# Antibody variants against a bacterial DUF3791 domain-containing protein

Target, a bacterial DUF3791 domain-containing protein: MQQEATHIFRAIDDKLMEFVVFAIESAAQKTGIPAPVLYNRLEKVDLITRYLIEGYDMLHTQSREYIADTLIEALDNWERYYKEKEKQS

Starting antibody Fv, numbered sequentially along each chain: VH: QVQLVQSGAEVKKPGSSVKVSCKASGGSINNHAISWVRQAPGQGLEYLGWIIPLYGVTKYNEKFKGRVTITADKSTSTAYMELSSLRSEDTAVYYCARIYPNPIYPSDDDAYWGQGTMVTVSS VL: DVVMTQSPLSLPVTLGQPASISCRSSQSLSYFSRYAYLYWFQQRPGQSPRRLIYKVSNRDSGVPDRFSGSGSGTDFTLKISRVEAEDVGVYYCMQSLRMTLTFGQGTKLEIK

The two are predicted to dock like this:
């Protein structure tokens, strides 16, 4: 995990960090993409913060399958969104 | 261009329930967070909750815990808000709106509100 | 819960003069993200609210360039460089941190 990512997690309580790890590992298992690769992709589009951390109160009560599926879908949507925005600029 | 068209005004007695509809025309709301916001006469805006119709996922303002239920019918692109155990202080205009960014679907450039539904709670 | 506090609550202004509305949140809206989850809405008399500004400083389509938003952390400002008669109404800031929406109390702008 990069030094910047470690710094961010110092500001988060342990249960949020455990949830973030759980969500990324669940998506990794489902997609076959290594968890560190998924983390970097998610961080690049701010989904760690805007979805996993900010959505914790809702997400932590959901199934593993729901969390993994929606995280993967969000990643695809945001990566496509930024690619389209880059082409229009 | 999507428009949100709400059901008509209602007069209710205390203790009853009201269900307001919000139908999209000119497009679908299934992939978007649809919020419910109310405004009592002469007062500001108050959030009630939202739904993402595709997933049926909701989030409620805890102030209304147990009294508000938000649902959607994906096939008709219609959201619903039901408020139970009505009190006189629930008298307000109730709006549906797309104003909250859905973190699953990027969309920063579109916000629109329904026309509002007046709900009057009186004996 | 995040509390949003607007100032002033009543803003009489002379046509053609600038106006400034402050919004303060009880906690930072820029948490971990480079974006602050702060929005501005205008409600003209007898109408539904309309979004003016999203994510602090981005104007919605069709919003005149005399409207601008700024701020970071807990302190945000909506400015109107030259107030026009059509600007009469109530202005609300809103935050969407933690997927929960909170509005400020509103600022009533009137022409003096």
């Amino acid at each position: 995990m990069q030094q910047e990512a470690t710094h961010i997690f110092r500001a988060i309580d342990d249960k949020l960090m455990e949830f973030v790890v759980f969500a990324i590992e669940s998506a990794a298992q489902k997609t076959g993409i290594p968890a560190p690769v998924l983390y970097n992709r998610l961080e690049k589009v701010d989904l760690i913060t805007r979805y996993l951390i900010e959505g914790y109160d809702m997400l932590h009560t959901q199934s593993r399958e729901y969390i993994a599926d929606t995280l993967i879908e969000a990643l695809d949507n945001w990566e496509r969104y930024y690619k389209e925005k880059e082409k229009q600029s | 261009q999507v428009q949100l068209v709400q059901s008509g005004a209602e007069v209710k007695k205390p203790g009853s329930s009201v269900k307001v509809s919000c139908k999209a025309s000119g497009g679908s709301i299934n992939n978007h967070a649809i919020s419910w916001v109310r405004q009592a006469p002469g007062q500001g805006l108050e959030y009630l909750g939202w739904i993402i119709p595709l997933y049926g996922v909701t989030k409620y303002n805890e102030k209304f815990k147990g009294r508000v239920t938000i649902t959607a019918d994906k096939s008709t692109s219609t959201a619903y808000m039901e408020l139970s155990s009505l009190r006189s202080e629930d008298t307000a205009v109730y709006y549906c709106a797309r104003i909250y960014p859905n973190p699953i679907y990027p969309s920063d450039d579109d916000a629109y509100w329904g026309q509002g539904t007046m709900v009057t709670v009186s004996s | 819960d995040v509390v949003m506090t607007q100032s002033p609550l009543s803003l009489p202004v002379t046509l053609g003069q600038p106006a400034s509305i402050s919004c303060r949140s009880s906690q930072s809206l820029s948490y971990f993200s480079r974006y602050a989850y702060l929005y501005w809405f205008q409600q003209r008399p007898g109408q539904s609210p309309r979004r003016l500004i999203y994510k602090v400083s981005n104007r919605d389509s069709g919003v005149p360039d005399r409207f601008s938003g700024s701020g970071s952390g807990t302190d945000f400002t909506l400015k109107i460089s030259r107030v026009e008669a059509e600007d009469v109404g109530v202005y609300y800031c809103m935050q969407s941190l933690r997927m929960t929406l909170t509005f400020g109390q509103g600022t009533k702008l009137e022409i003096k």

Every structure and outcome here reflects a model's prediction, not an experimental result.

## The CDR-H3 loop and other binding loops

Round 1 makes the replacement heavy-chain P103M. The proline rests against target Y51, and its backbone hydrogen-bonds to target W78. With P103M, predicted binding comes out weaker than for the reference, the best design so far and at present the starting one. The variant has no reliable pose, but the loop may depend on proline's rigidity.

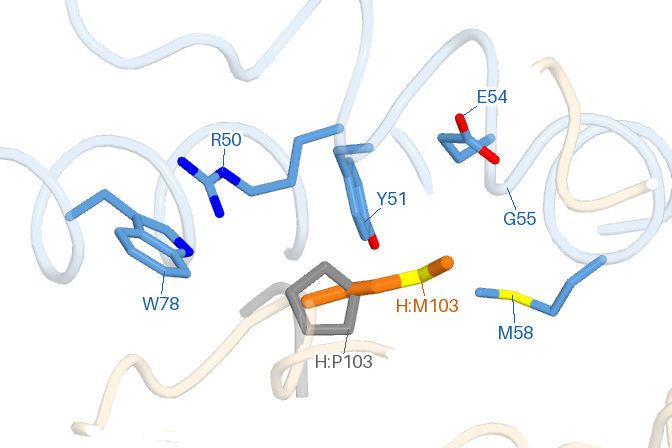
Heavy-chain P103M, old side chain in gray and new in orange, with target residues including Y51, M58 and W78 in blue. Dashes in these pictures mark polar contacts in a single prediction; some don't hold up in repeat predictions, and the text doesn't count them.

Round 2 tries heavy-chain D108V, at an aspartate that only grazes target Y81. Per the model, binding moves downward relative to the reference. The variant cannot be placed with confidence, and so faint an original contact does not explain the loss.

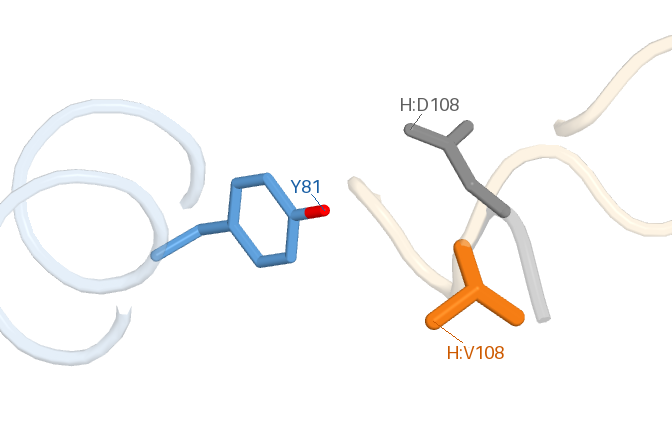
Heavy-chain D108V beside target Y81.

Round 3 tests heavy-chain P106S, where proline lies against target N77, W78 and Y81. The modelled interaction with the target suffers badly. No dependable pose emerges; serine probably supplies neither the ring's nonpolar surface nor its backbone constraint.

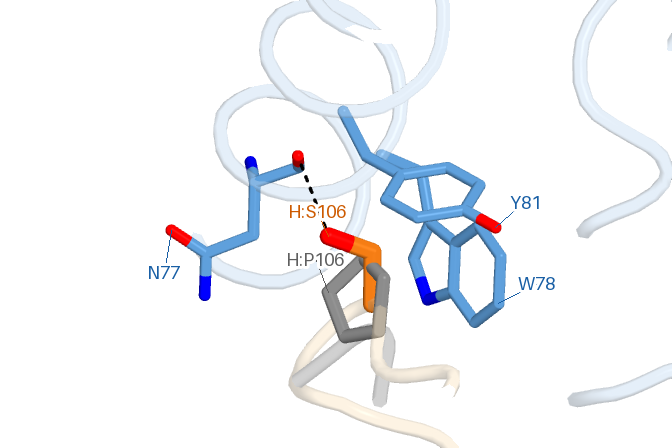
Heavy-chain P106S with target N77, W78 and Y81.

Round 4 combines heavy-chain Y55F+Y105P+D108S. Both tyrosines hydrogen-bond to target E73, the first also touching target Y66 and T70, the second target N77. The aspartate brushes target Y81. Carrying these replacements, the binder is predicted to bind far worse than the reference. Its placement is uncertain. Removing both hydroxyl donors to target E73 could be costly, but no replacement can be blamed individually.

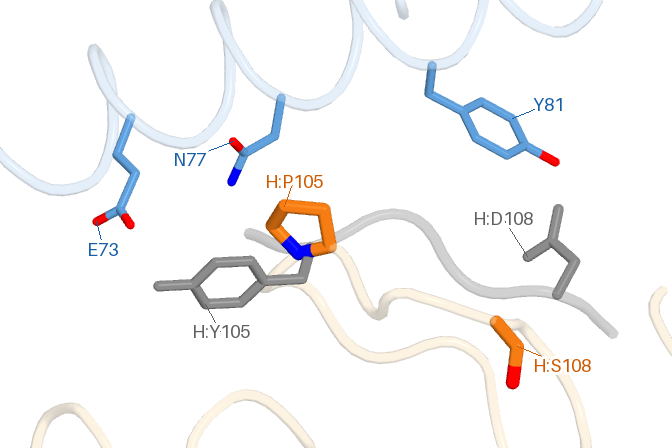
Heavy-chain Y105P+D108S, laid onto the earlier pose, with target E73, N77 and Y81.

Round 5 joins heavy-chain V57F+P103M to light-chain Y35W. The valine contacts target M58, the proline meets target Y51 and W78, and the tyrosine skims target D46, R50 and Y82. This set in the binder weakens computed binding, and no trustworthy pose results. P103M is already unfavorable alone, so the other two remain unjudged. The starting design is still the reference.

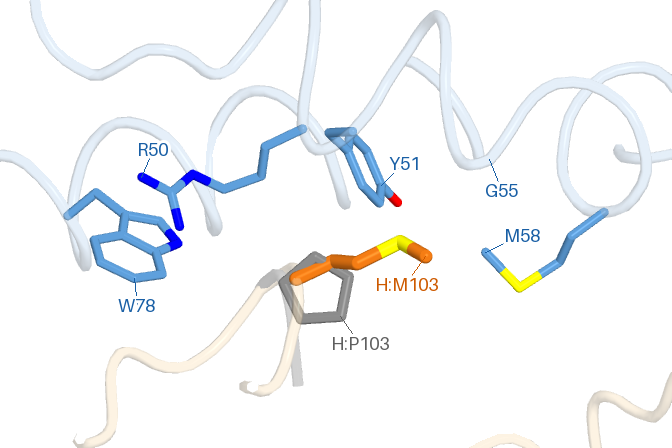
Heavy-chain P103M amid target R50, Y51, G55, M58 and W78.

## CDR-L1 and the flank of CDR-H3

Round 6 tries light-chain F32P, at a phenylalanine lying against target A11, I12, T49 and I53. Effect on affinity: little or none expected, and the reference stays. Proline retains only target I53, while light-chain M99 picks up target M58. The aromatic packing appears dispensable.

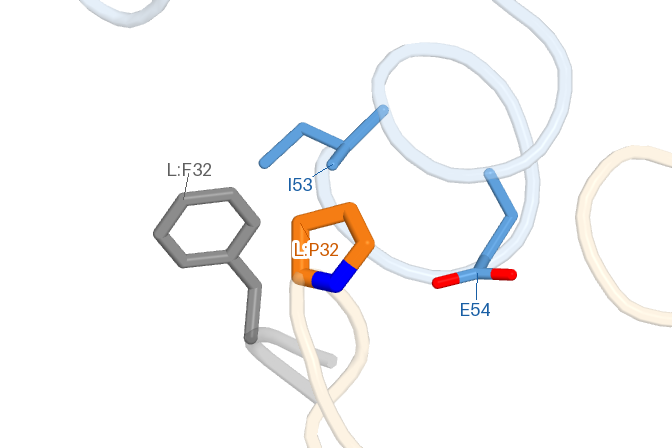
Light-chain F32P with target I53 and E54, the old binder laid onto the new pose.

Round 7 tests heavy-chain P101E, at a proline with no persistent target contact. With P101E, predicted binding comes out stronger, and this variant becomes the reference. The glutamate makes no lasting contact either. However, light-chain Y35 now packs against target R50, and light-chain K55 no longer sits near that like charge. The benefit may therefore be indirect, through a shifted fit with less repulsion.

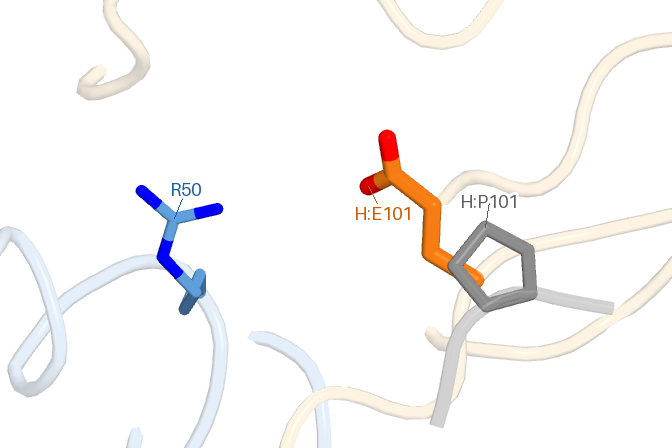
Heavy-chain P101E with target R50.

Round 8 makes light-chain F32V. In the current reference, the phenylalanine touches target I8 and T49, with a backbone hydrogen bond to the latter. Per the model, binding moves neither up nor down appreciably, so the reference stands. Valine keeps just the packing against target T49, again suggesting that the ring adds little.

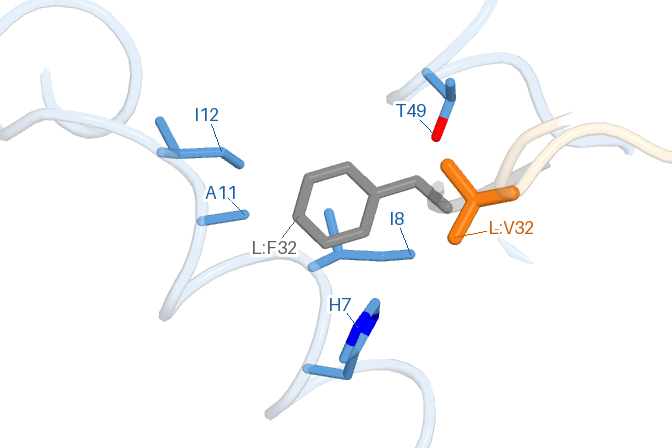
Light-chain F32V with target H7, I8, A11, I12 and T49.

Round 9 tries light-chain F32R, replacing the same ring on target I8 and T49. The modelled interaction benefits, and the replacement is carried forward. Arginine forms a salt bridge with target E43. Since phenylalanine, proline and valine perform about alike, charge pairing probably offers something here that nonpolar packing does not.

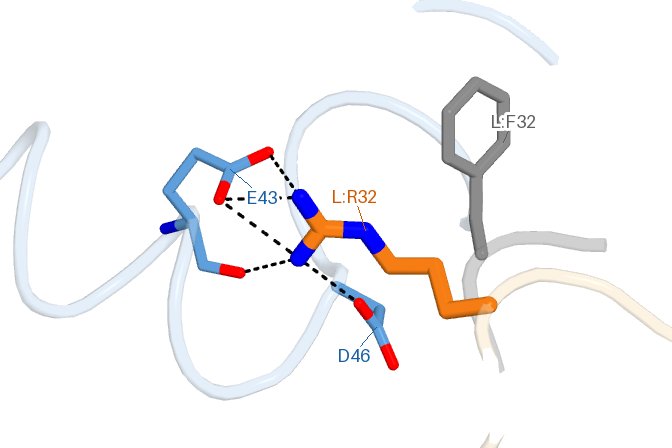
Light-chain F32R with target E43 and D46, the old binder laid onto the new pose.

## CDR-H2 and CDR-L3

Round 10 tests heavy-chain V57L, where valine now contacts target M58 and Y66. Carrying V57L, the binder is expected to bind better than the reference, and takes its place. Leucine keeps both partners. Heavy-chain W50 gains packing against target M58, heavy-chain Y55 a backbone hydrogen bond to target Y66, and light-chain M99 contact with target E54. The longer side chain likely fills this nonpolar patch better and helps nearby residues settle.

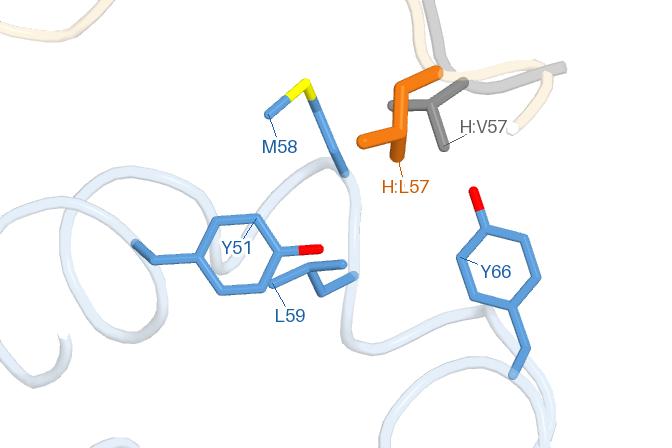
Heavy-chain V57L among target Y51, M58, L59 and Y66.

Round 11 combines heavy-chain Y55Q+Y100M with light-chain M99L. Heavy-chain Y55 touches target T70 and E73, hydrogen-bonding to the latter and, through backbone, to target Y66. Heavy-chain Y100 has no stable partner, and the methionine spans target Y51, E54, G55 and M58. This trio in the binder strengthens predicted binding, and all three enter the reference.

The glutamine keeps only the backbone bond, the new methionine grazes target R50, and the leucine rests on target R50 and E54. Elsewhere, heavy-chain L57 reaches target L59, heavy-chain K59 hydrogen-bonds to the target E54 backbone, and heavy-chain Y105 regains its bond to target E73. These adjustments may explain the gain, but no single replacement can claim it.

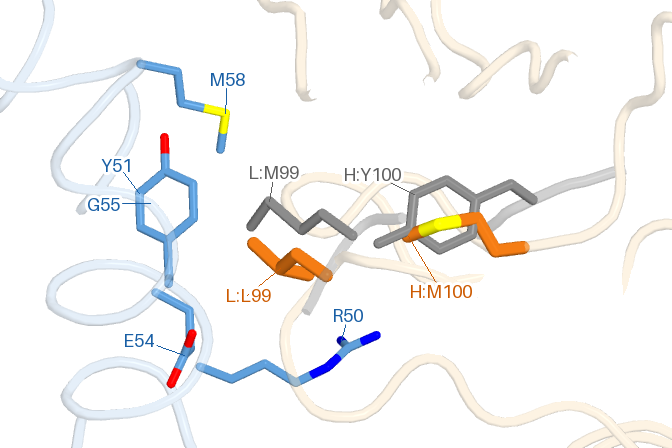
Light-chain M99L and heavy-chain Y100M with target R50, Y51, E54, G55 and M58.

## The loops along the target's helices

Round 12 makes heavy-chain D108I. By now the aspartate packs against and hydrogen-bonds to target Y81, and forms a salt bridge with target K85. Expected effect on affinity: detrimental. Isoleucine holds no steady contact, heavy-chain L57 loses target L59, and light-chain S96 loses a hydrogen bond to target R50. As with valine earlier, a branched nonpolar side chain seems a poor substitute for the carboxylate.

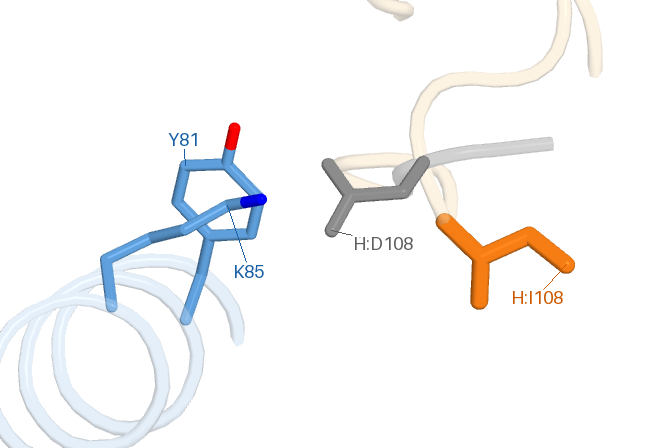
Heavy-chain D108I with target Y81 and K85.

Round 13 tries heavy-chain Q55V, at a glutamine whose contact is a backbone hydrogen bond to target Y66. With Q55V, computed binding comes out about equal to the reference, which keeps glutamine. The bond survives, presumably because it needs no particular side chain. Heavy-chain K59 gains a salt bridge with target D57, perhaps offsetting two losses: heavy-chain Y105 packing against target N77, and light-chain Y37 bonding to target D46.

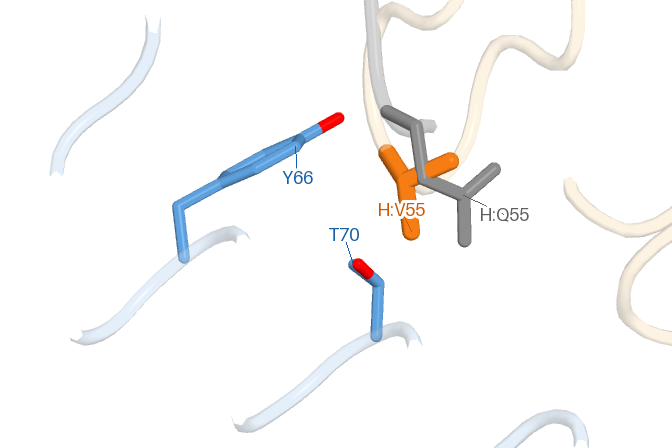
Heavy-chain Q55V with target Y66 and T70.

Round 14 joins heavy-chain L54P+P103F to light-chain R32Y. The leucine has no regular contact, and the proline makes a backbone hydrogen bond to target W78. The arginine packs and pairs with target E43, with a backbone bond to target D46. Per the model, binding moves downward relative to the reference.

The new proline also lacks a partner, while phenylalanine keeps the backbone bond and adds target R50. Tyrosine lies against target T49, R50 and E54, hydrogen-bonding to the last. Light-chain R34 gains a bond to the target K44 backbone, but heavy-chain K59 loses target E54, and light-chain Y31 loses target D46 and R50. The missing salt bridge and the loss of heavy-chain P103 are both plausible causes, inseparable here.

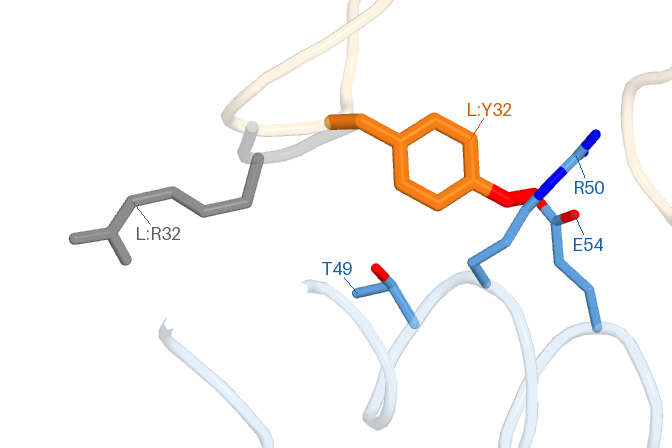
Light-chain R32Y with target T49, R50 and E54, the old binder laid onto the new pose.

Round 15 tests heavy-chain P106E, where proline still sits against target N77, W78 and Y81. The predicted interaction suffers severely, and the variant finds no convincing pose. Like serine, glutamate is polar and more flexible than proline, and probably ill suited to this aromatic surface.

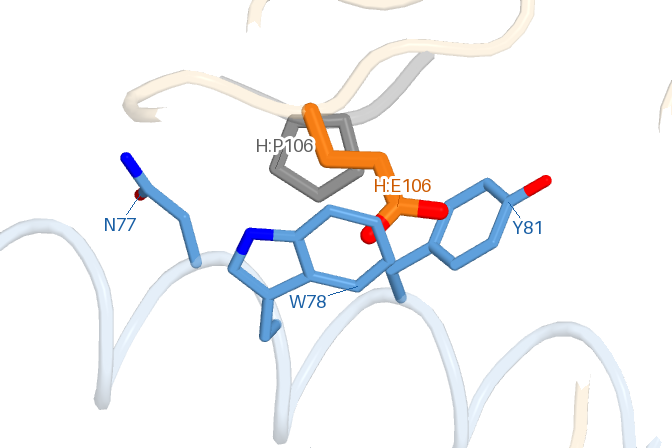
Heavy-chain P106E, laid onto the earlier pose, with target N77, W78 and Y81.

## The whole interface

The best design overall is the round 11 variant, predicted to bind far better than the start. It carries heavy-chain Y55Q+V57L+Y100M+P101E and light-chain F32R+M99L.

Its sequence: VH: QVQLVQSGAEVKKPGSSVKVSCKASGGSINNHAISWVRQAPGQGLEYLGWIIPLQGLTKYNEKFKGRVTITADKSTSTAYMELSSLRSEDTAVYYCARIMENPIYPSDDDAYWGQGTMVTVSS VL: DVVMTQSPLSLPVTLGQPASISCRSSQSLSYRSRYAYLYWFQQRPGQSPRRLIYKVSNRDSGVPDRFSGSGSGTDFTLKISRVEAEDVGVYYCMQSLRLTLTFGQGTKLEIK

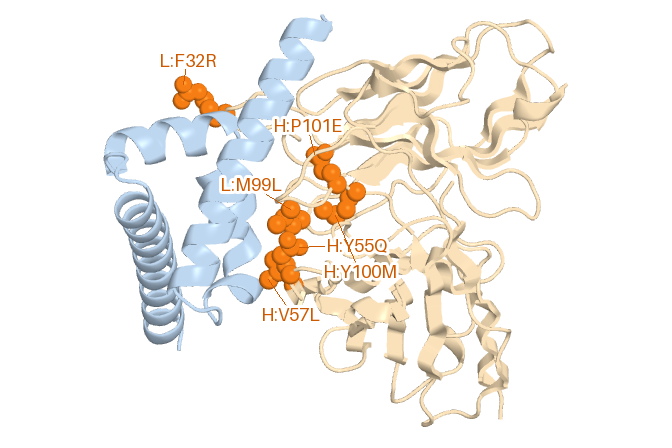
The whole final complex, target pale blue and binder pale orange, with side chains that differ from the start as orange spheres.

The predictions favor a CDR-H3 that keeps heavy-chain P103 and especially P106, around target W78 and Y81. Between them, heavy-chain I104 and Y105 engage target E73 and N77, though neither is varied alone. Acidic residues are preferred on either side: heavy-chain E101, which ultimately packs against target W78, and heavy-chain D108, facing target Y81 and K85.

Elsewhere, they favor leucine at heavy-chain 57 against target M58, L59 and Y66, and arginine at light-chain 32 opposite target E43. Light-chain Y31, S33, Y37 and residues 96 to 99 together cover target D46, R50 and E54. Heavy-chain 55 accepts glutamine or valine about equally.

The predictions advise against replacing either of those CDR-H3 prolines, above all with a polar residue at heavy-chain 106, against branched nonpolar side chains at heavy-chain 108, and against giving up the positive charge at light-chain 32.